Biochemist: What is the target, and where does the binder sit?

Structural biologist: It is a peptidase C51 domain-containing protein from Microbacteriaceae. The 64-residue minibinder lays two helices against a largely helical site bordered by loops. All structures and binding effects here are computed, not measured.

Biochemist: The target sequence is: MRDSFTAPTQAQLDEAAAQARALAAAQAEREAREAQQAHAANSGGADGTSSAVTPRAEGDDYPWRDQLSDEQGGGLSPLRYYYRECVDFVAWRLNRDRGSTGPFIWNWATLTPGAGSAYAWAGQWATHGWRTSGTPVPGSVAWFTGNHVAYVQSVNSDGTVSLEEYNWGHSHAYNRRTIPASSVALFLYPPA

The starting binder is: QYYFDFTDEEAEEFQMKLAIAHLLIGLFKKPVELSFRGGSITLTPEEFQDAMKEFDKRFGKYFR

Co-folded model of the target and the binder:
Amino acid sequence: MRDSFTAPTQAQLDEAAAQARALAAAQAEREAREAQQAHAANSGGADGTSSAVTPRAEGDDYPWRDQLSDEQGGGLSPLRYYYRECVDFVAWRLNRDRGSTGPFIWNWATLTPGAGSAYAWAGQWATHGWRTSGTPVPGSVAWFTGNHVAYVQSVNSDGTVSLEEYNWGHSHAYNRRTIPASSVALFLYPPA
Amino acid sequence: QYYFDFTDEEAEEFQMKLAIAHLLIGLFKKPVELSFRGGSITLTPEEFQDAMKEFDKRFGKYFR
């Protein structure tokens, strides 16, 4: 008997647990490899139907692309993330897809209270009881353990996902790439 | 209250452990043990949320 307020289904729990164990194992292996390299050096995701298969509208529609980044002395967007960071772009896309583009329903406080950096997003989803999966859907968030998030624009039949993102490679700019779904650590489904 | 006395490299290493532990505690709603450089601490879900908030406040600018 679980004491939870809004629990994911048992299937969601089992899949997320498997992903969490795989991520923990990969992290442990990376740490072991890096430690070994330090000593020796001189001597470390797909299927859907219906709206789940429908590609989302693409292109740089981020409303604040002309604002200064934090490095340039800029501040917080209306979503309460810093301008032109990966998290602000993805939060914008979650609002766009909901039609909540003023007033915004998805922002730092509603998505990621207390810790809004990209590394925290998967744990924030889990804490909310929102769906996560190894299977992508268009409109989901691709979460990477390397402190990055991207927007899944389309899920392709060849096992890849087409991503849109900001700040890939510390660019503070819009980027697109198509990568294997299996290289994404977890997909965070749009909150209901 | 949690205090993190980390170099930038230690913070980067720790954030990945913190992110995985955060996911696990969110999924299973049980205390989690964090081990780092020979020390360990067991945190309840509420204690973990407080530690996470403090870590992100101190080091979040390095992970944006």

Each step mutates the incumbent, the best binder so far. Is Ile20→Glu/Phe28→Trp a weaker or stronger partner?

Structural biologist: Ile20 grazes target Ala20, and Phe28 has no consistent contact. Much weaker, the prediction says. No reliable pose emerges; a charge beside nonpolar surface may be costly, but the mutations aren't separated.

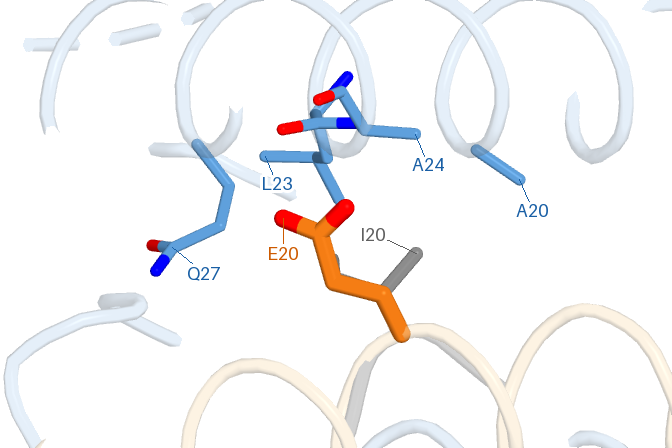
Ile20→Glu overlaid on the earlier pose near target Ala20 and Leu23, with the old side chain gray, the new orange and target residues blue. Dashes in these pictures mark polar contacts in a single prediction; only those that persist from model to model count as bonds in the text.

Biochemist: Classify Leu24→Lys for affinity: enhancing, neutral or detrimental?

Structural biologist: Leu24 rests against target Ala20. Strongly enhancing, as modelled, so this becomes the incumbent. The pose shifts, and Lys24 meets target Leu23. Binder Gln15 gains a hydrogen bond to target Thr145's backbone, and binder Met16 reaches target Pro8 and Gln12. Lysine's carbon chain probably packs while its charge stays in water.

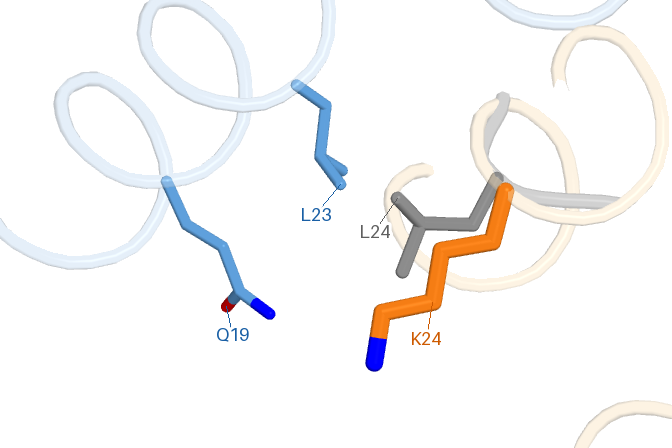
Leu24→Lys near target Gln19 and Leu23, with the old binder overlaid on the new pose.

Biochemist: Does Glu13→Ile/Leu23→Lys weaken or strengthen the grip?

Structural biologist: Glu13 has no regular partner, while binder Leu23 nestles among target Ala20, Leu23, Ala122 and Leu186. It greatly weakens the predicted grip. No dependable pose remains, plausibly because that hydrophobic pocket resists a charge.

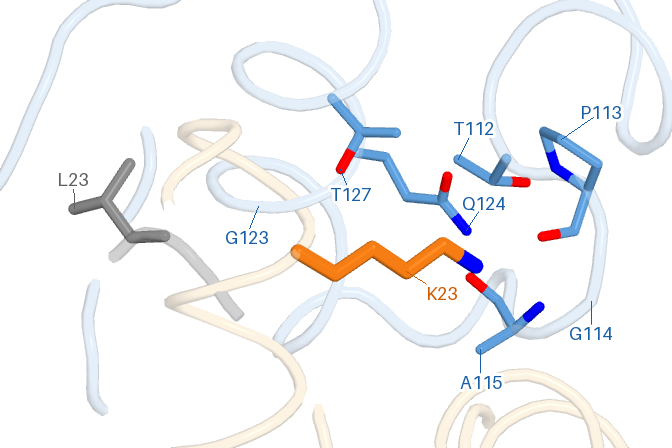
Leu23→Lys overlaid on the earlier pose, with target Ala115, Gly123 and Gln124.

Biochemist: Is Gly26→Phe/Met52→Ile a weaker or stronger partner?

Structural biologist: Gly26 skims target Ala126 and Thr127; Met52 lies against target Ala115 and Tyr119. Apparently neither, by prediction, so the incumbent stays. Phe26 settles onto Ala126 and Thr127, but Ile52 only brushes Ala115. Gain and loss may cancel.

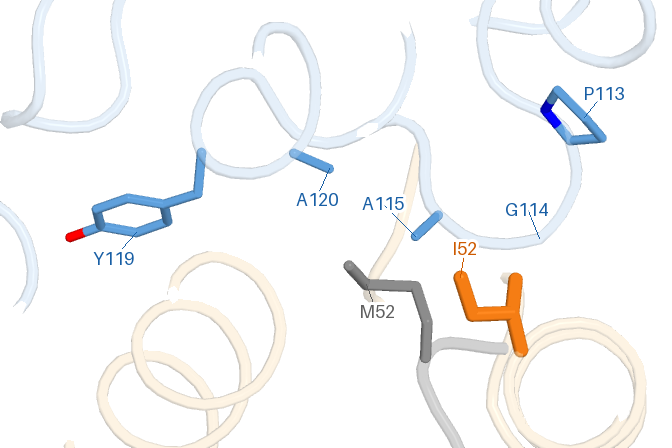
Met52→Ile beside target Ala115 and Tyr119.

Biochemist: How would you classify Gln15→Met/Met16→Leu?

Structural biologist: Gln15 touches target Tyr119 and bonds to Thr145's backbone; Met16 contacts target Pro8, Gln12, Leu13 and Ala16. Neutral for computed affinity, so neither is kept. Met15 retains Tyr119 without the hydrogen bond, and Leu16 trades Ala16 for Thr145. A new bond from binder Lys29 to target Thr127's backbone may compensate.

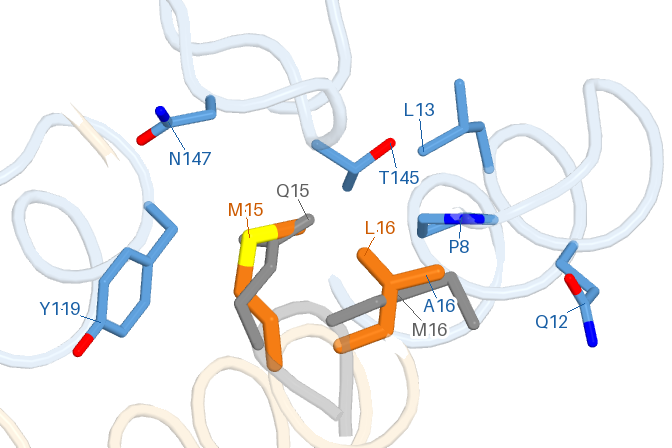
Gln15→Met/Met16→Leu near target Pro8, Tyr119 and Thr145.

Biochemist: What does Glu12→Asp/His22→Phe do to the grip?

Structural biologist: Glu12 leans on target Pro8, and His22 on target Gly123 and Gln124. It weakens the modelled grip sharply. With no trustworthy pose, contacts can't explain why, though phenylalanine lacks histidine's polar nitrogens and aspartate has less reach.

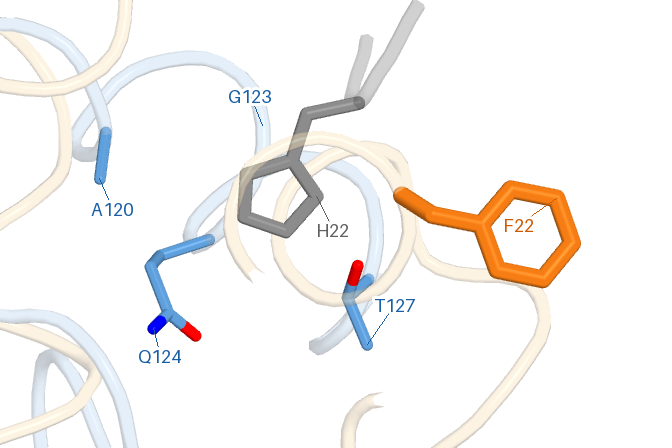
His22→Phe overlaid on the earlier pose near target Gly123 and Gln124.

Biochemist: Is Glu13→Asp weaker or stronger?

Structural biologist: Glu13 makes no lasting contact. Neither, it appears from the prediction, and the incumbent stands. Asp13 just grazes target Thr6, Pro8 and Gln12, while binder Gln15 loses its hydrogen bond. Position 13 seems peripheral.

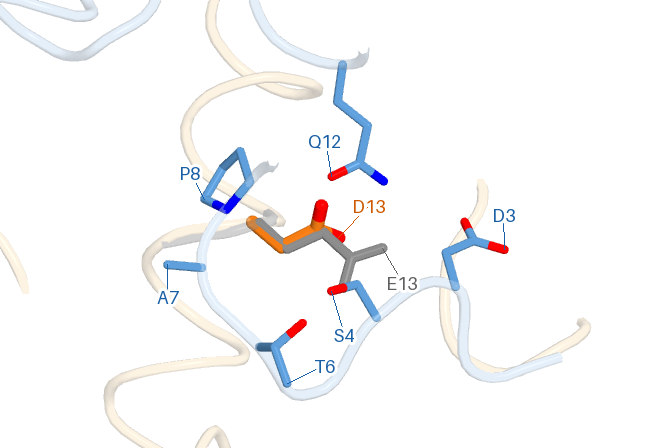
Glu13→Asp near target Thr6, Pro8 and Gln12.

Biochemist: Is Gln15→Met/Asp56→Glu enhancing, neutral or detrimental?

Structural biologist: Gln15 engages target Tyr119 and Thr145. Asp56 touches target Ala115 and Tyr119, hydrogen-bonding to Ser117, Tyr119 and Gly116's backbone. Enhancing, by prediction, and both mutations carry forward. Met15 stays on Tyr119, and Glu56 keeps everything except the Gly116 bond. Greasier packing or longer reach may help, but the contacts show no obvious gain, and neither mutation appears alone.

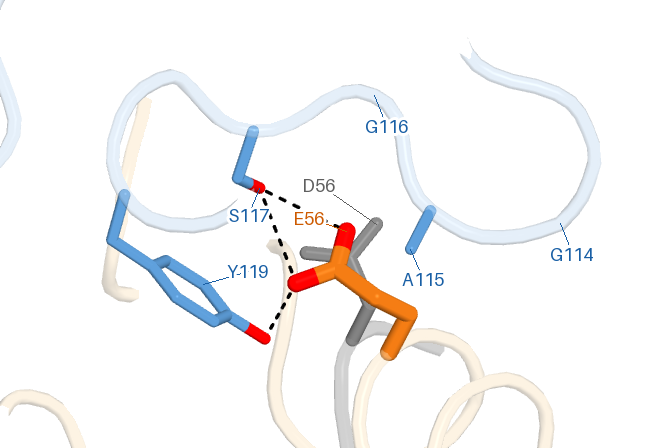
Asp56→Glu beside target Gly116, Ser117 and Tyr119.

Biochemist: Does Tyr62→Arg/Phe63→Asn loosen or tighten the grip?

Structural biologist: Tyr62 touches target Met1. Phe63 contacts target Tyr119 and Asn147, its backbone bonding to the latter. Neither; the expected grip is essentially unchanged, as is the incumbent. Arg62 finds no stable partner and Asn63 only skims Asn147, suggesting these tail contacts are dispensable.

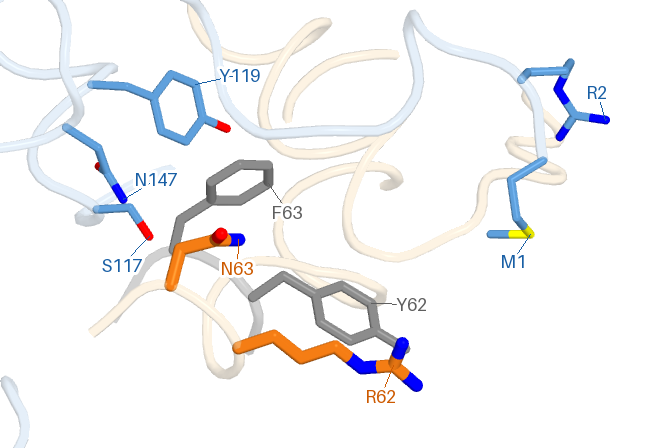
Tyr62→Arg/Phe63→Asn near target Met1, Tyr119 and Asn147.

Biochemist: Is Leu23→Arg/Lys29→Gly a weaker or stronger partner?

Structural biologist: Binder Leu23 occupies its hydrophobic pocket, and Lys29 bonds to target Thr127's backbone. Far weaker, as computed. The pose shifts, Arg23 loses target Ala20 while bonding to target Gln27, and Gly29 holds nothing. Charge in the pocket is again suspect, though the lost backbone bond may contribute.

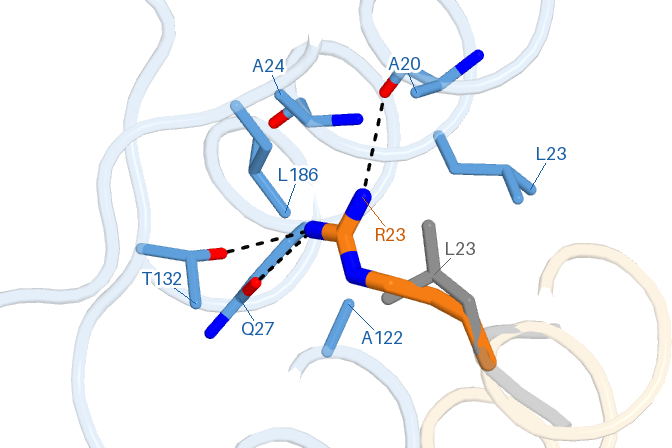
Leu23→Arg among target Leu23, Gln27, Ala122 and Leu186.

Biochemist: How do you classify Leu18→His/Phe63→Tyr?

Structural biologist: Both old residues touch target Tyr119, and Phe63 also holds target Asn147. Severely detrimental to predicted affinity. His18 disengages, Tyr63 moves to target Ser117, and binder Met52 and Glu56 stop packing against Tyr119. Dismantling the cluster around that ring is the likely cost.

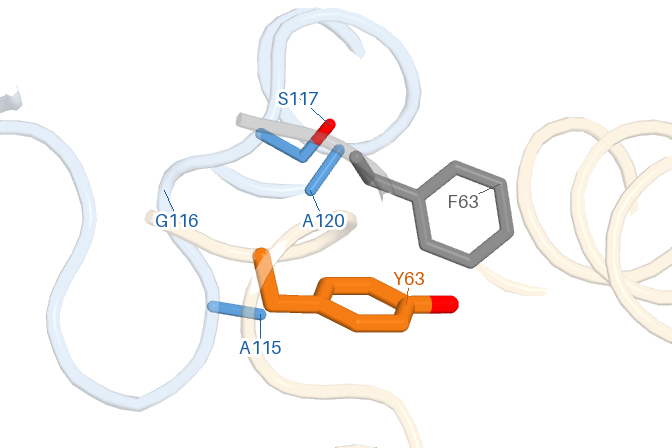
Phe63→Tyr near target Ala115 and Ser117, with the old binder overlaid on the new pose.

Biochemist: Does Met15→Ile/Tyr62→Gly weaken or strengthen the hold?

Structural biologist: Met15 rests on target Tyr119, and Tyr62 on target Met1. Neither; the modelled hold is similar, so the incumbent remains. Ile15 touches target Tyr119 and Asn147, while Gly62 grazes target Arg2. A salt bridge from binder Lys61 to target Asp70 may offset packing lost elsewhere.

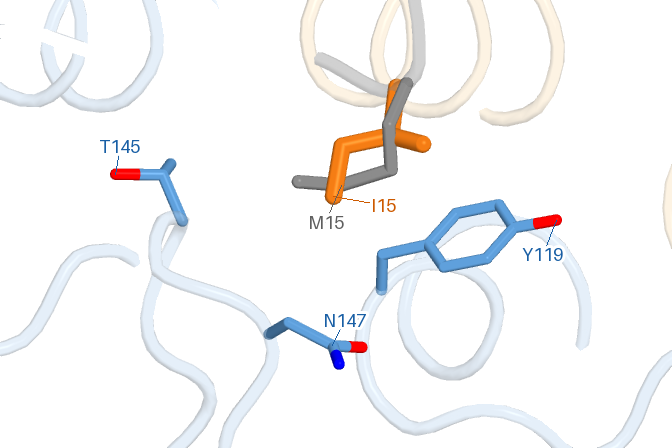
Met15→Ile beside target Tyr119 and Asn147.

Biochemist: Is Thr7→Ser/Met16→Ile weaker or stronger?

Structural biologist: Thr7 has no settled contact; Met16 spans target Pro8, Gln12, Leu13 and Ala16. Stronger, the prediction indicates, making this the incumbent. Ser7 remains unengaged, and Ile16 keeps Pro8 and Leu13. Binder Glu9 gains a backbone-to-backbone hydrogen bond with target Thr6, while binder Ala11 and Glu12 meet target Phe5 and Pro8. Compact isoleucine may let the target's N-terminal stretch approach, although Ser7 could contribute.

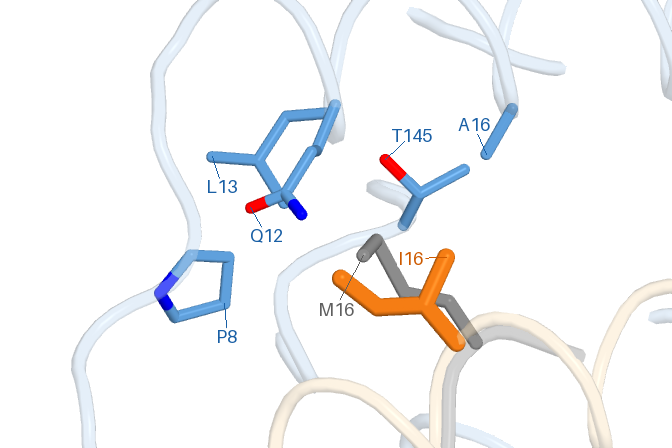
Met16→Ile near target Pro8 and Leu13.

Biochemist: Classify His22→Met/Leu23→Ile.

Structural biologist: His22 lies along target Ala120, Gly123 and Gln124, and binder Leu23 sits in its pocket. Highly detrimental, as modelled. No convincing pose forms. Both replacements are nonpolar, so side-chain shape or histidine's polarity may matter.

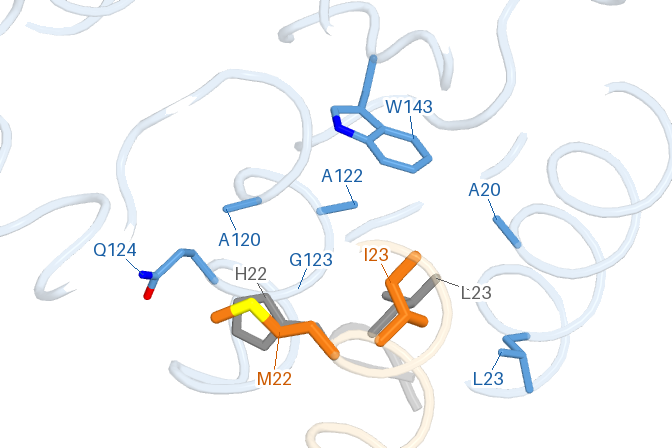
His22→Met/Leu23→Ile with target Ala20, Ala122, Gly123 and Gln124.

Biochemist: What does Glu13→Leu/Met52→Phe do to the grip?

Structural biologist: Glu13 brushes target Gln12; Met52 contacts target Ala115 and Tyr119. It greatly weakens the computed grip. Leu13 reaches target Pro8, Phe52 exchanges Tyr119 for target Ala120, and binder Glu9 loses its backbone bond. Either mutation could be disturbing the fit.

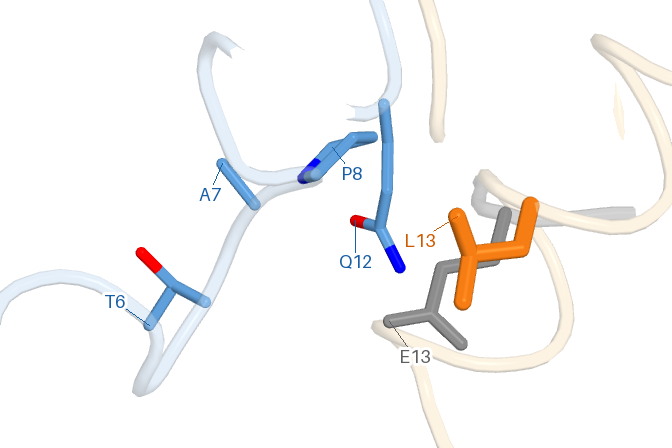
Glu13→Leu near target Thr6, Pro8 and Gln12.

Biochemist: Which design is best overall?

Structural biologist: The one carrying Thr7→Ser/Gln15→Met/Met16→Ile/Leu24→Lys/Asp56→Glu. It is predicted to bind far better than the start, with a confidently modelled interface.

Its sequence is: QYYFDFSDEEAEEFMIKLAIAHLKIGLFKKPVELSFRGGSITLTPEEFQDAMKEFEKRFGKYFR

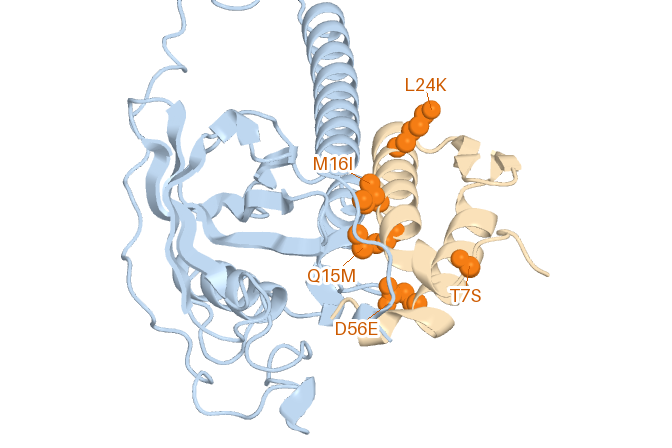
The final complex, with the target pale blue, the binder pale orange and side chains that differ from the start as orange spheres.

Biochemist: What does this target want from a binder?

Structural biologist: The predictions favor surrounding target Tyr119 with nonpolar binder residues, namely Met15, Leu18, Ala19, Met52 and Phe55, plus a hydrogen-bonding carboxylate at 56. They favor leucine at binder position 23 for the hydrophobic pocket, histidine at 22 against the adjoining target helix, and lysine at 24, the only gain traced to a single mutation. Isoleucine at 16 accompanies added contact with the target's N-terminal stretch, while positions 62 and 63 tolerate some change.

They disfavor variants that put charge at 20 or 23, replace His22, or strip packing from target Tyr119, though each of those warnings rests on paired mutations.